# Changing a minibinder against a diguanylate cyclase

The target was a diguanylate cyclase from the PVC group of bacteria, possibly only part of the full protein.

Target sequence: MKKPRLLILTANRANRTLLEDCLTHDHEVVTAAGDDILDISFDLAILDAPTLADLKKHVEERRKSEHPGFLPFLVFLPRAHAKSASRFLGKIIDDVILTPIEPTELKARVNNLLRLRTLSLELKDRLEELHKISVTDDVSGFHNTRFLHLFLDELLAQPKAIVSLVFTDMDKFKAVVDTHGHLLGAQVLREAAETFNRHLGPEDRIVRYGGDEYVIVLPGQGKAEALEKIETLRKGLESDTFLRKEKINLQITASIGLATYPDDAKDKRELLAAADQCLFRSKAAGKNRVTVYKADGQ

The starting design, and first lead, was a 72-residue minibinder: SNEEFVFYLQQYLKILEDNPDMDDDDLDFLLQFVGAIFGGGDEEEGERYFERLASMSREEIKEAIREELRRR

Folding the sequences together gives this model.
């Protein structure tokens, strides 16, 4: 396990030497120029009062950049200034040591702050893992419905946004599950998603919306461009053979609905509804087809 | 100690000399430390000195620090 990294920034050489002598056994002491606190890696900074006064904005900026992680700053002050320190504690600094420095107190306060640092980094990592879980589908490994809504909100907030939205439904998928069971049904969904993904560009997103439904988001693509891409995708799915390793050699098709923002909808809710309506029309018209939204009977 | 306060005042003076464009928030932050030294650790005196220093021009502040250094 790596030793914690301590940044010691003090104007007084004697105090720097004292801090290093007390702390270097259990910690890696790093040295730097004052403004380097924006760039270098450390787990705790120890400053004297003049250095804090000089670097106030750098300290504030570095603390903000670590959020939600906690990066502790410890300041040592003359004992006569203890009451003055109360104004800064909890705002720009996290603890204070009064001079003359007592080594047992120094080590105790350093270790307590480093423990809080470690806990904050563990919490940050767990939040990132929960976010990943909340936006990915557990069957296909593609994005889930939560991602779809967040991504659409982001895209539609851009000025002059153009977004095509595609609802897909695997034709007769219940029969696949009834005949081959749930495990092979899940495999068909994974294989279909791979087929969809081969026809999508790097900024396009495919989302598993439900059991056998996928939503495809086509940023910056108008109705005509989106239709051409989605027809190619539909034909690719139709021509693919599924469960080849299992020697079942299954064919499956999809019914597809397409709508485009801003042409067909004023907001996310209307865009989703328009594409879903088109999907229903594709199913009603005999499946294995794309229906494009036409607001004025076109 | 007096030696420690002399060192700190020298550092605060250097910061003021090196940063003529320091904004008012940063200046007020520094002046709280300076005022505390002028007040000898007494909270009420430190606040009174801070208010005096904050009303001064930057050149007046630097001269006040130089005078305090000469006294010590």
């Amino acid at each position: 396990m790596k030793k914690p990294r301590l940044l010691i920034l003090t104007a007084n050489r004697a105090n720097r030497t004292l801090l290093e002598d007390c702390l270097t056994h259990d910690h890696e002491v790093v040295t730097a120029a004052g403004d380097d606190i924006l760039d270098i890696s450390f787990d705790l900074a120890i400053l004297d009062a003049p250095t804090l006064a000089d670097l106030k904005k750098h300290v504030e900026e570095r603390r903000k950049s670590e959020h939600p992680g906690f990066l502790p700053f410890l300041v040592f002050l003359p004992r006569a200034h203890a009451k003055s320190a109360s104004r800064f504690l909890g705002k720009i600094i996290d603890d204070v040591i009064l001079t003359p420095i007592e080594p047992t107190e120094l080590k105790a306060r350093v270790n307590n702050l480093l423990r809080l640092r470690t806990l904050s980094l563990e919490l940050k990592d767990r939040l990132e893992e929960l976010h990943k879980i909340s936006v990915t589908d557990d069957v296909s490994g593609f994005h889930n419905t939560r991602f779809l809504h967040l991504f659409l909100d982001e895209l539609l907030a851009q000025p002059k946004a153009i977004v095509s939205l595609v609802f897909t439904d695997m034709d007769k998928f219940k029969a696949v599950v009834d005949t081959h069971g749930h495990l092979l049904g899940a495999q068909v969904l994974r294989e279909a998603a791979e087929t969809f993904n081969r026809h999508l560009g790097p900024e396009d997103r495919i989302v598993r919306y439900g059991g056998d439904e996928y939503v495809i988001v086509l940023p910056g693509q108008g109705k005509a461009e989106a239709l051409e891409k989605i027809e190619t995708l539909r034909k690719g799915l139709e021509s693919d053979t599924f469960l080849r390793k299992e020697k079942i050699n299954l064919q499956i098709t999809a019914s597809i609905g397409l709508a485009t923002y801003p042409d067909d909808a004023k907001d996310k809710r209307e865009l989703l509804a328009a594409a879903d309506q088109c999907l229903f029309r594709s199913k009603a018209a005999g499946k294995n087809r794309v229906t494009v939204y036409k607001a004025d009977g076109q | 100690s007096n030696e420690e306060f002399v060192f700190y005042l020298q550092q605060y003076l250097k910061i003021l000399e090196d940063n003529p464009d320091m904004d008012d928030d940063d200046l007020d932050f520094l002046l709280q430390f300076v005022g505390a030294i002028f007040g000898g650790g007494d909270e009420e005196e430190g606040e009174r000195y801070f208010e005096r220093l904050a009303s001064m021009s930057r050149e007046e502040i630097k001269e006040a620090i130089r005078e305090e250094l000469r006294r010590r």

The site was mostly helical. It included the target's nonpolar A49, P50, L52, A53, P78 and F88, along with H81 and the basic K56, K57 and R87. All structures and binding outcomes here came from computational prediction, not measurement.

## 1. E47L

E47L left predicted affinity about level, and the lead stood. The glutamate, in the binder's third helix, had formed a salt bridge with target R87, which the uncharged leucine only grazed. That charge pair appeared dispensable.

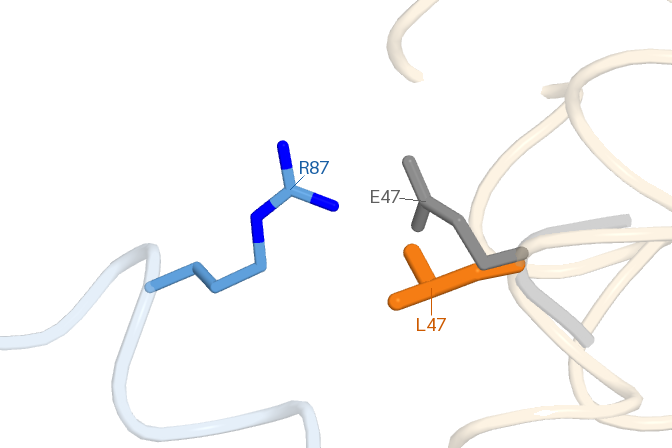
E47L beside target R87, with the old side chain gray, the new one orange and target residues blue, as in all close-ups. The close-ups each come from a single predicted structure, whose polar contacts are dashed; some don't hold up in repeat predictions, and the text doesn't count them.

## 2. I37V

Predicted binding held steady with I37V, which was not kept. In helix 2, isoleucine had rested against target H81, while valine, one carbon smaller, hardly reached it. Binder F5 and Q11 also lost contact with target P78 and A11, respectively, at no evident cost.

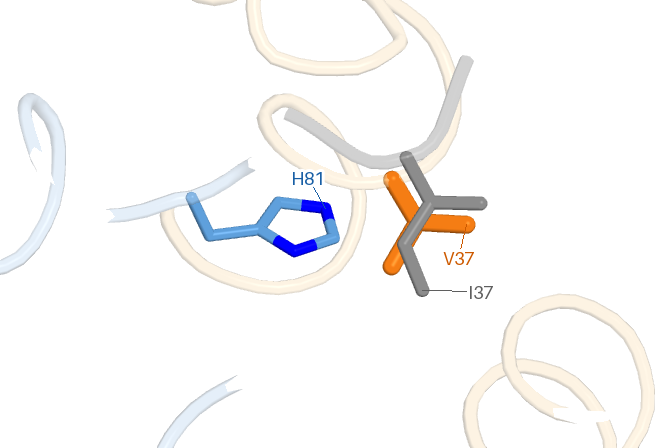
I37V beside target H81.

## 3. I15G

I15G came out behind in the prediction and was dropped. The helix 1 isoleucine had leaned on target D54, and with glycine the binder could not be placed reliably. Lost surface contact or a less stable helix could each have been responsible.

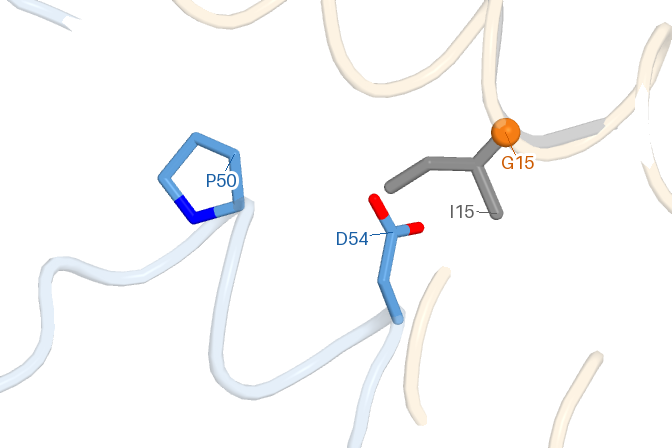
I15G with target P50 and D54.

## 4. F5D

With F5D, predicted affinity rose, and this design became the current lead. The helix 1 phenylalanine had lain against target P78, whereas aspartate only brushed P78 and H81. A small polar group may have suited the histidine's surroundings, but these faint contacts did not explain the gain.

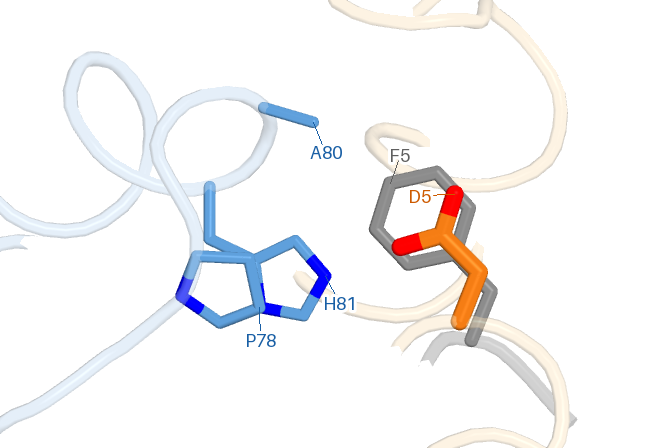
F5D with target P78, A80 and H81.

## 5. Q32G

Q32G made predicted binding stronger and was carried forward. In the current lead, this helix 2 glutamine had touched target R87 and F88, hydrogen bonding to R87 and, through the backbone, to S84. Glycine held no lasting contact. Binder F33 gained target A53, while Y8 lost target H81. Removing the side chain may have let the helix settle more comfortably.

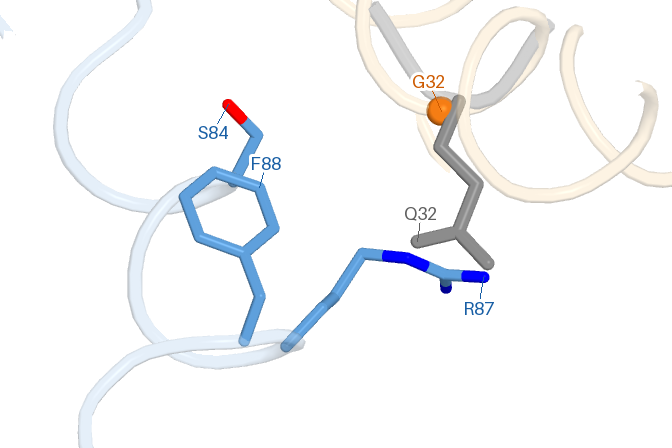
Q32G with target S84, R87 and F88.

## 6. Y12W

Predicted affinity fell sharply with Y12W, so the lead stayed. The helix 1 tyrosine had sat against target A49 and P50, and tryptophan yielded no dependable binding arrangement. Aromatic rings often pair well with proline, but the larger double ring probably fitted this spot poorly.

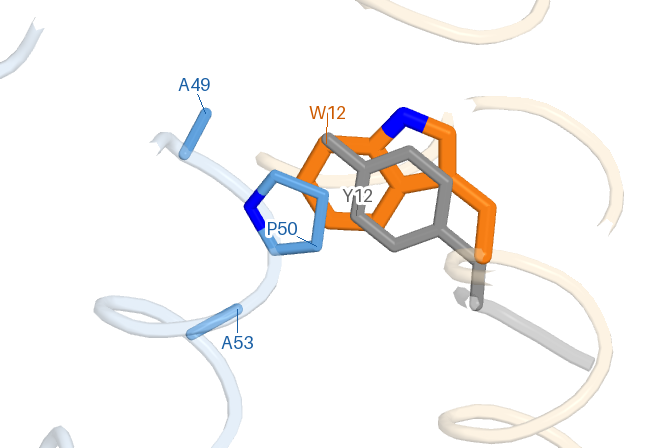
Y12W with target A49, P50 and A53.

## 7. F7Y+F29Y

F7Y+F29Y gave weaker predicted binding and was set aside. Each change added a hydroxyl. In helix 1, residue 7 lost target A11 but kept N12, gaining a hydrogen bond to its backbone. In helix 2, residue 29 kept target L52, K56, F88 and I92 but lost A53. That largely nonpolar patch may have disfavored a hydroxyl, though neither change could be blamed alone.

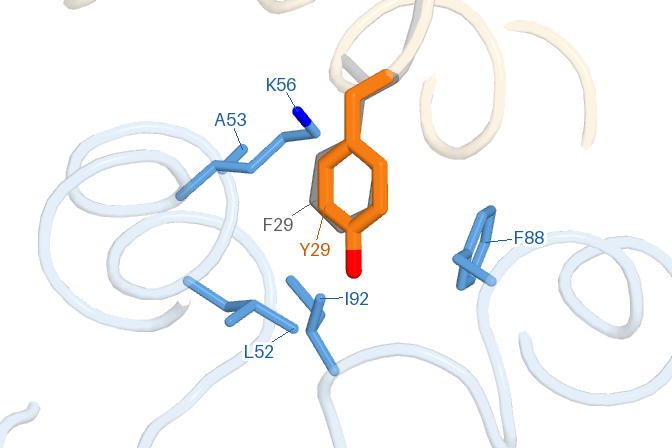
F29Y with target L52, A53, K56, F88 and I92.

## 8. D42S

D42S came out ahead in the prediction and became the current lead. Neither residue at this loop position made persistent contact with the target. Elsewhere, binder Y8 regained target H81 and F33 reached target L77. The effect was presumably indirect, perhaps through loop shape or the removal of a negative charge.

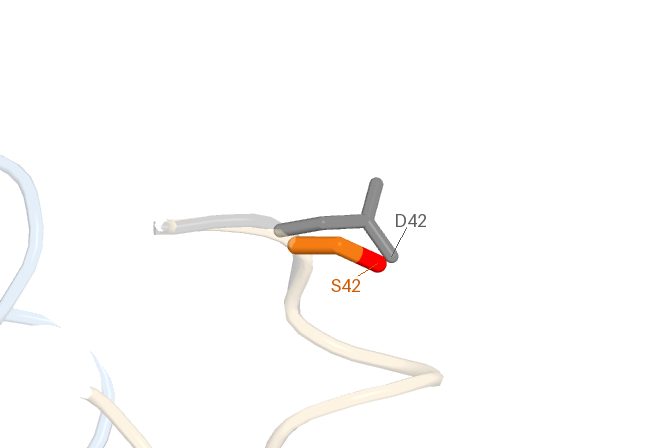
D42S, with no target residue close enough to be drawn.

## 9. Y12H

Predicted affinity was far lower with Y12H, which was discarded. Histidine kept tyrosine's contact with target P50 but lost A49. Binder F33 picked up target F88, and Y8 left target H81. The smaller, more polar ring seemed a poor match for the alanine and proline surface.

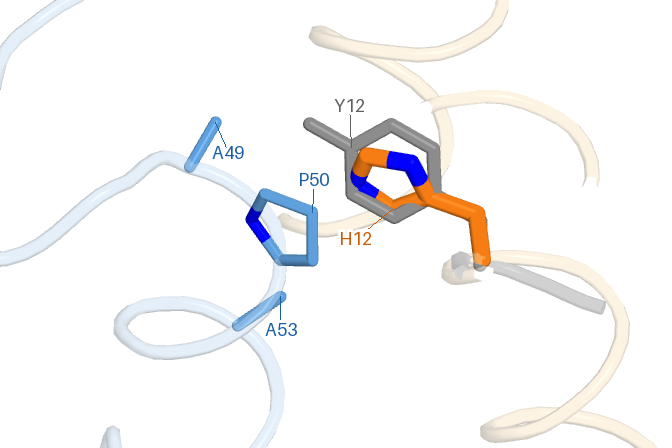
Y12H with target A49, P50 and A53.

## 10. D26S

D26S made little difference to predicted binding, and the lead remained. The helix 2 aspartate had formed salt bridges with target K56 and K57, which serine scarcely touched. Binder E43 also lost target K83. Charge pairs exposed to water often contribute little, which may have been the case here.

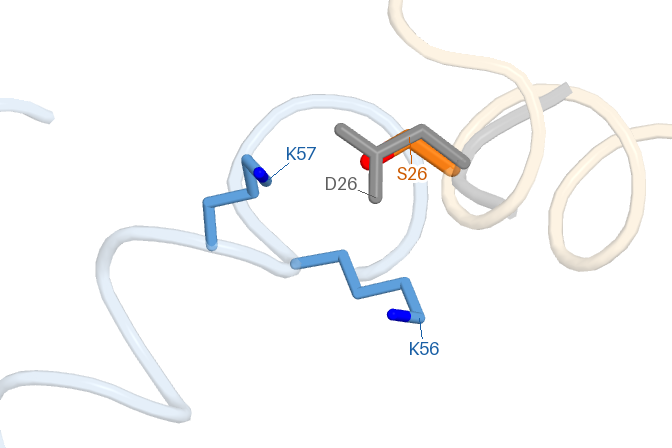
D26S with target K56 and K57.

## 11. Y12L

Y12L came out far behind in the prediction and was not kept. Leucine touched target P50 but not A49. Other contacts shifted too: binder F33 traded target L77 for F88, and A36 gained a backbone hydrogen bond to target H81. With larger, more polar and aliphatic replacements all faring poorly, position 12 appeared to need tyrosine's particular shape, and possibly its hydroxyl.

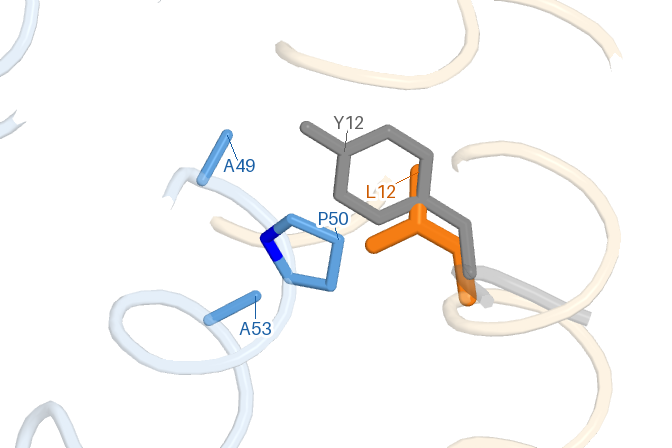
Y12L with target A49, P50 and A53.

## 12. F7M

Predicted affinity was essentially unchanged by F7M, so the lead stood. Phenylalanine had covered target loop residues A11 and N12, while methionine only skimmed N12. Binder Q11 lost target A11 as well. This edge of the site did not seem to need a ring.

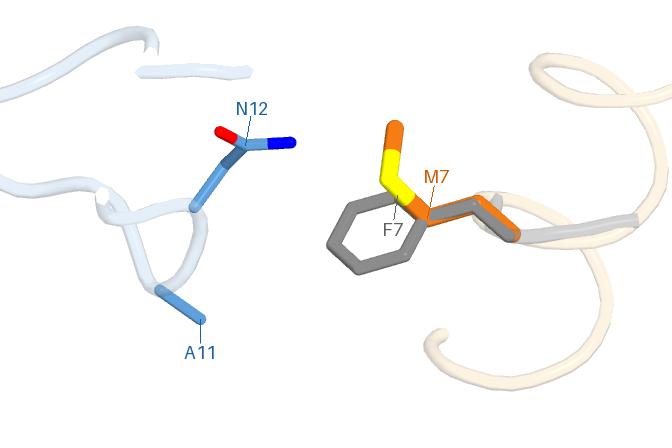
F7M with target A11 and N12.

## 13. G32Q

Predicted affinity fell with G32Q, and glycine was retained. Glycine had lightly touched target S84, whereas the restored glutamine lay against R87. Binder Y8 lost target H81, and F33 swapped target L77 for F88. This agreed with trial 5, suggesting that glutamine's own contacts did not repay a disturbance to the surrounding fit.

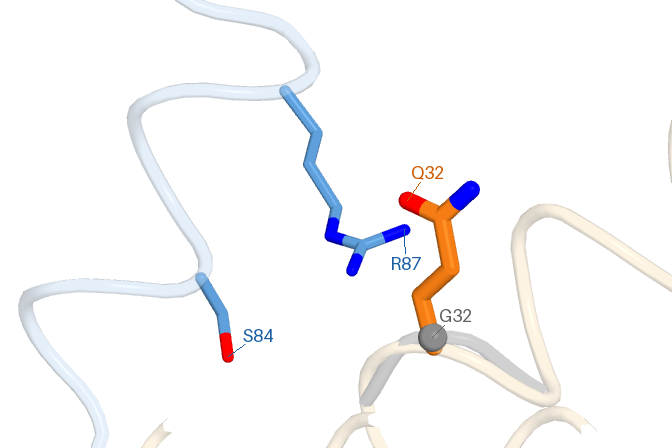
G32Q with target S84 and R87.

## 14. Y8N+R52K

For Y8N+R52K, predicted binding was stronger, and both changes were kept. In helix 1, tyrosine had spanned target P50, P78 and H81, and the smaller asparagine retained only P50. Binder residue 52, in helix 3, had no stable target contact as arginine or lysine. Binder E4 gained contact with target T99, and A36 made a backbone hydrogen bond to target H81. Less bulk at position 8 may have eased the fit, but the two changes were not tested separately.

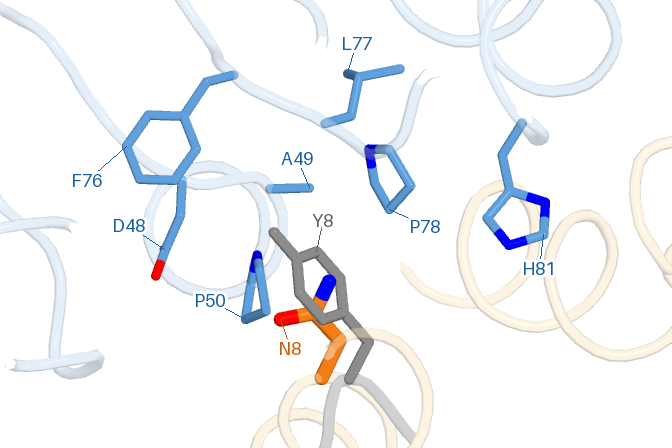
Y8N with nearby target residues, including P50, P78 and H81.

## The final design and what the target wants

The best design carried F5D+Y8N+Q32G+D42S+R52K. It came out far ahead of the start in the prediction, with a confidently modelled interface.

Final sequence: SNEEDVFNLQQYLKILEDNPDMDDDDLDFLLGFVGAIFGGGSEEEGERYFEKLASMSREEIKEAIREELRRR

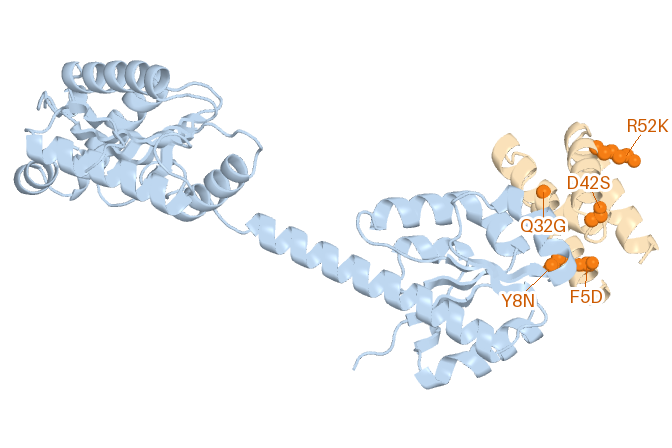
The final complex, with the target pale blue, the binder pale orange and side chains that differ from the start as orange spheres.

The predictions favored a mostly nonpolar center: binder Y12 on target A49 and P50, I15 on P50 and D54, and F29 in the patch around L52, A53 and F88. Binder L30, F33 and F50 added nonpolar contacts but were never varied.

Around that center, they favored smaller residues: aspartate at binder position 5, which finally hydrogen bonded to target H81, glycine at 32, serine at 42, and asparagine at 8 together with lysine at 52. The salt bridges from binder D26 and E47 were individually dispensable, as was the ring at position 7.

The predictions argued most strongly against tryptophan, histidine or leucine at binder position 12, and also against glycine at 15, glutamine at 32 and paired tyrosines at 7 and 29.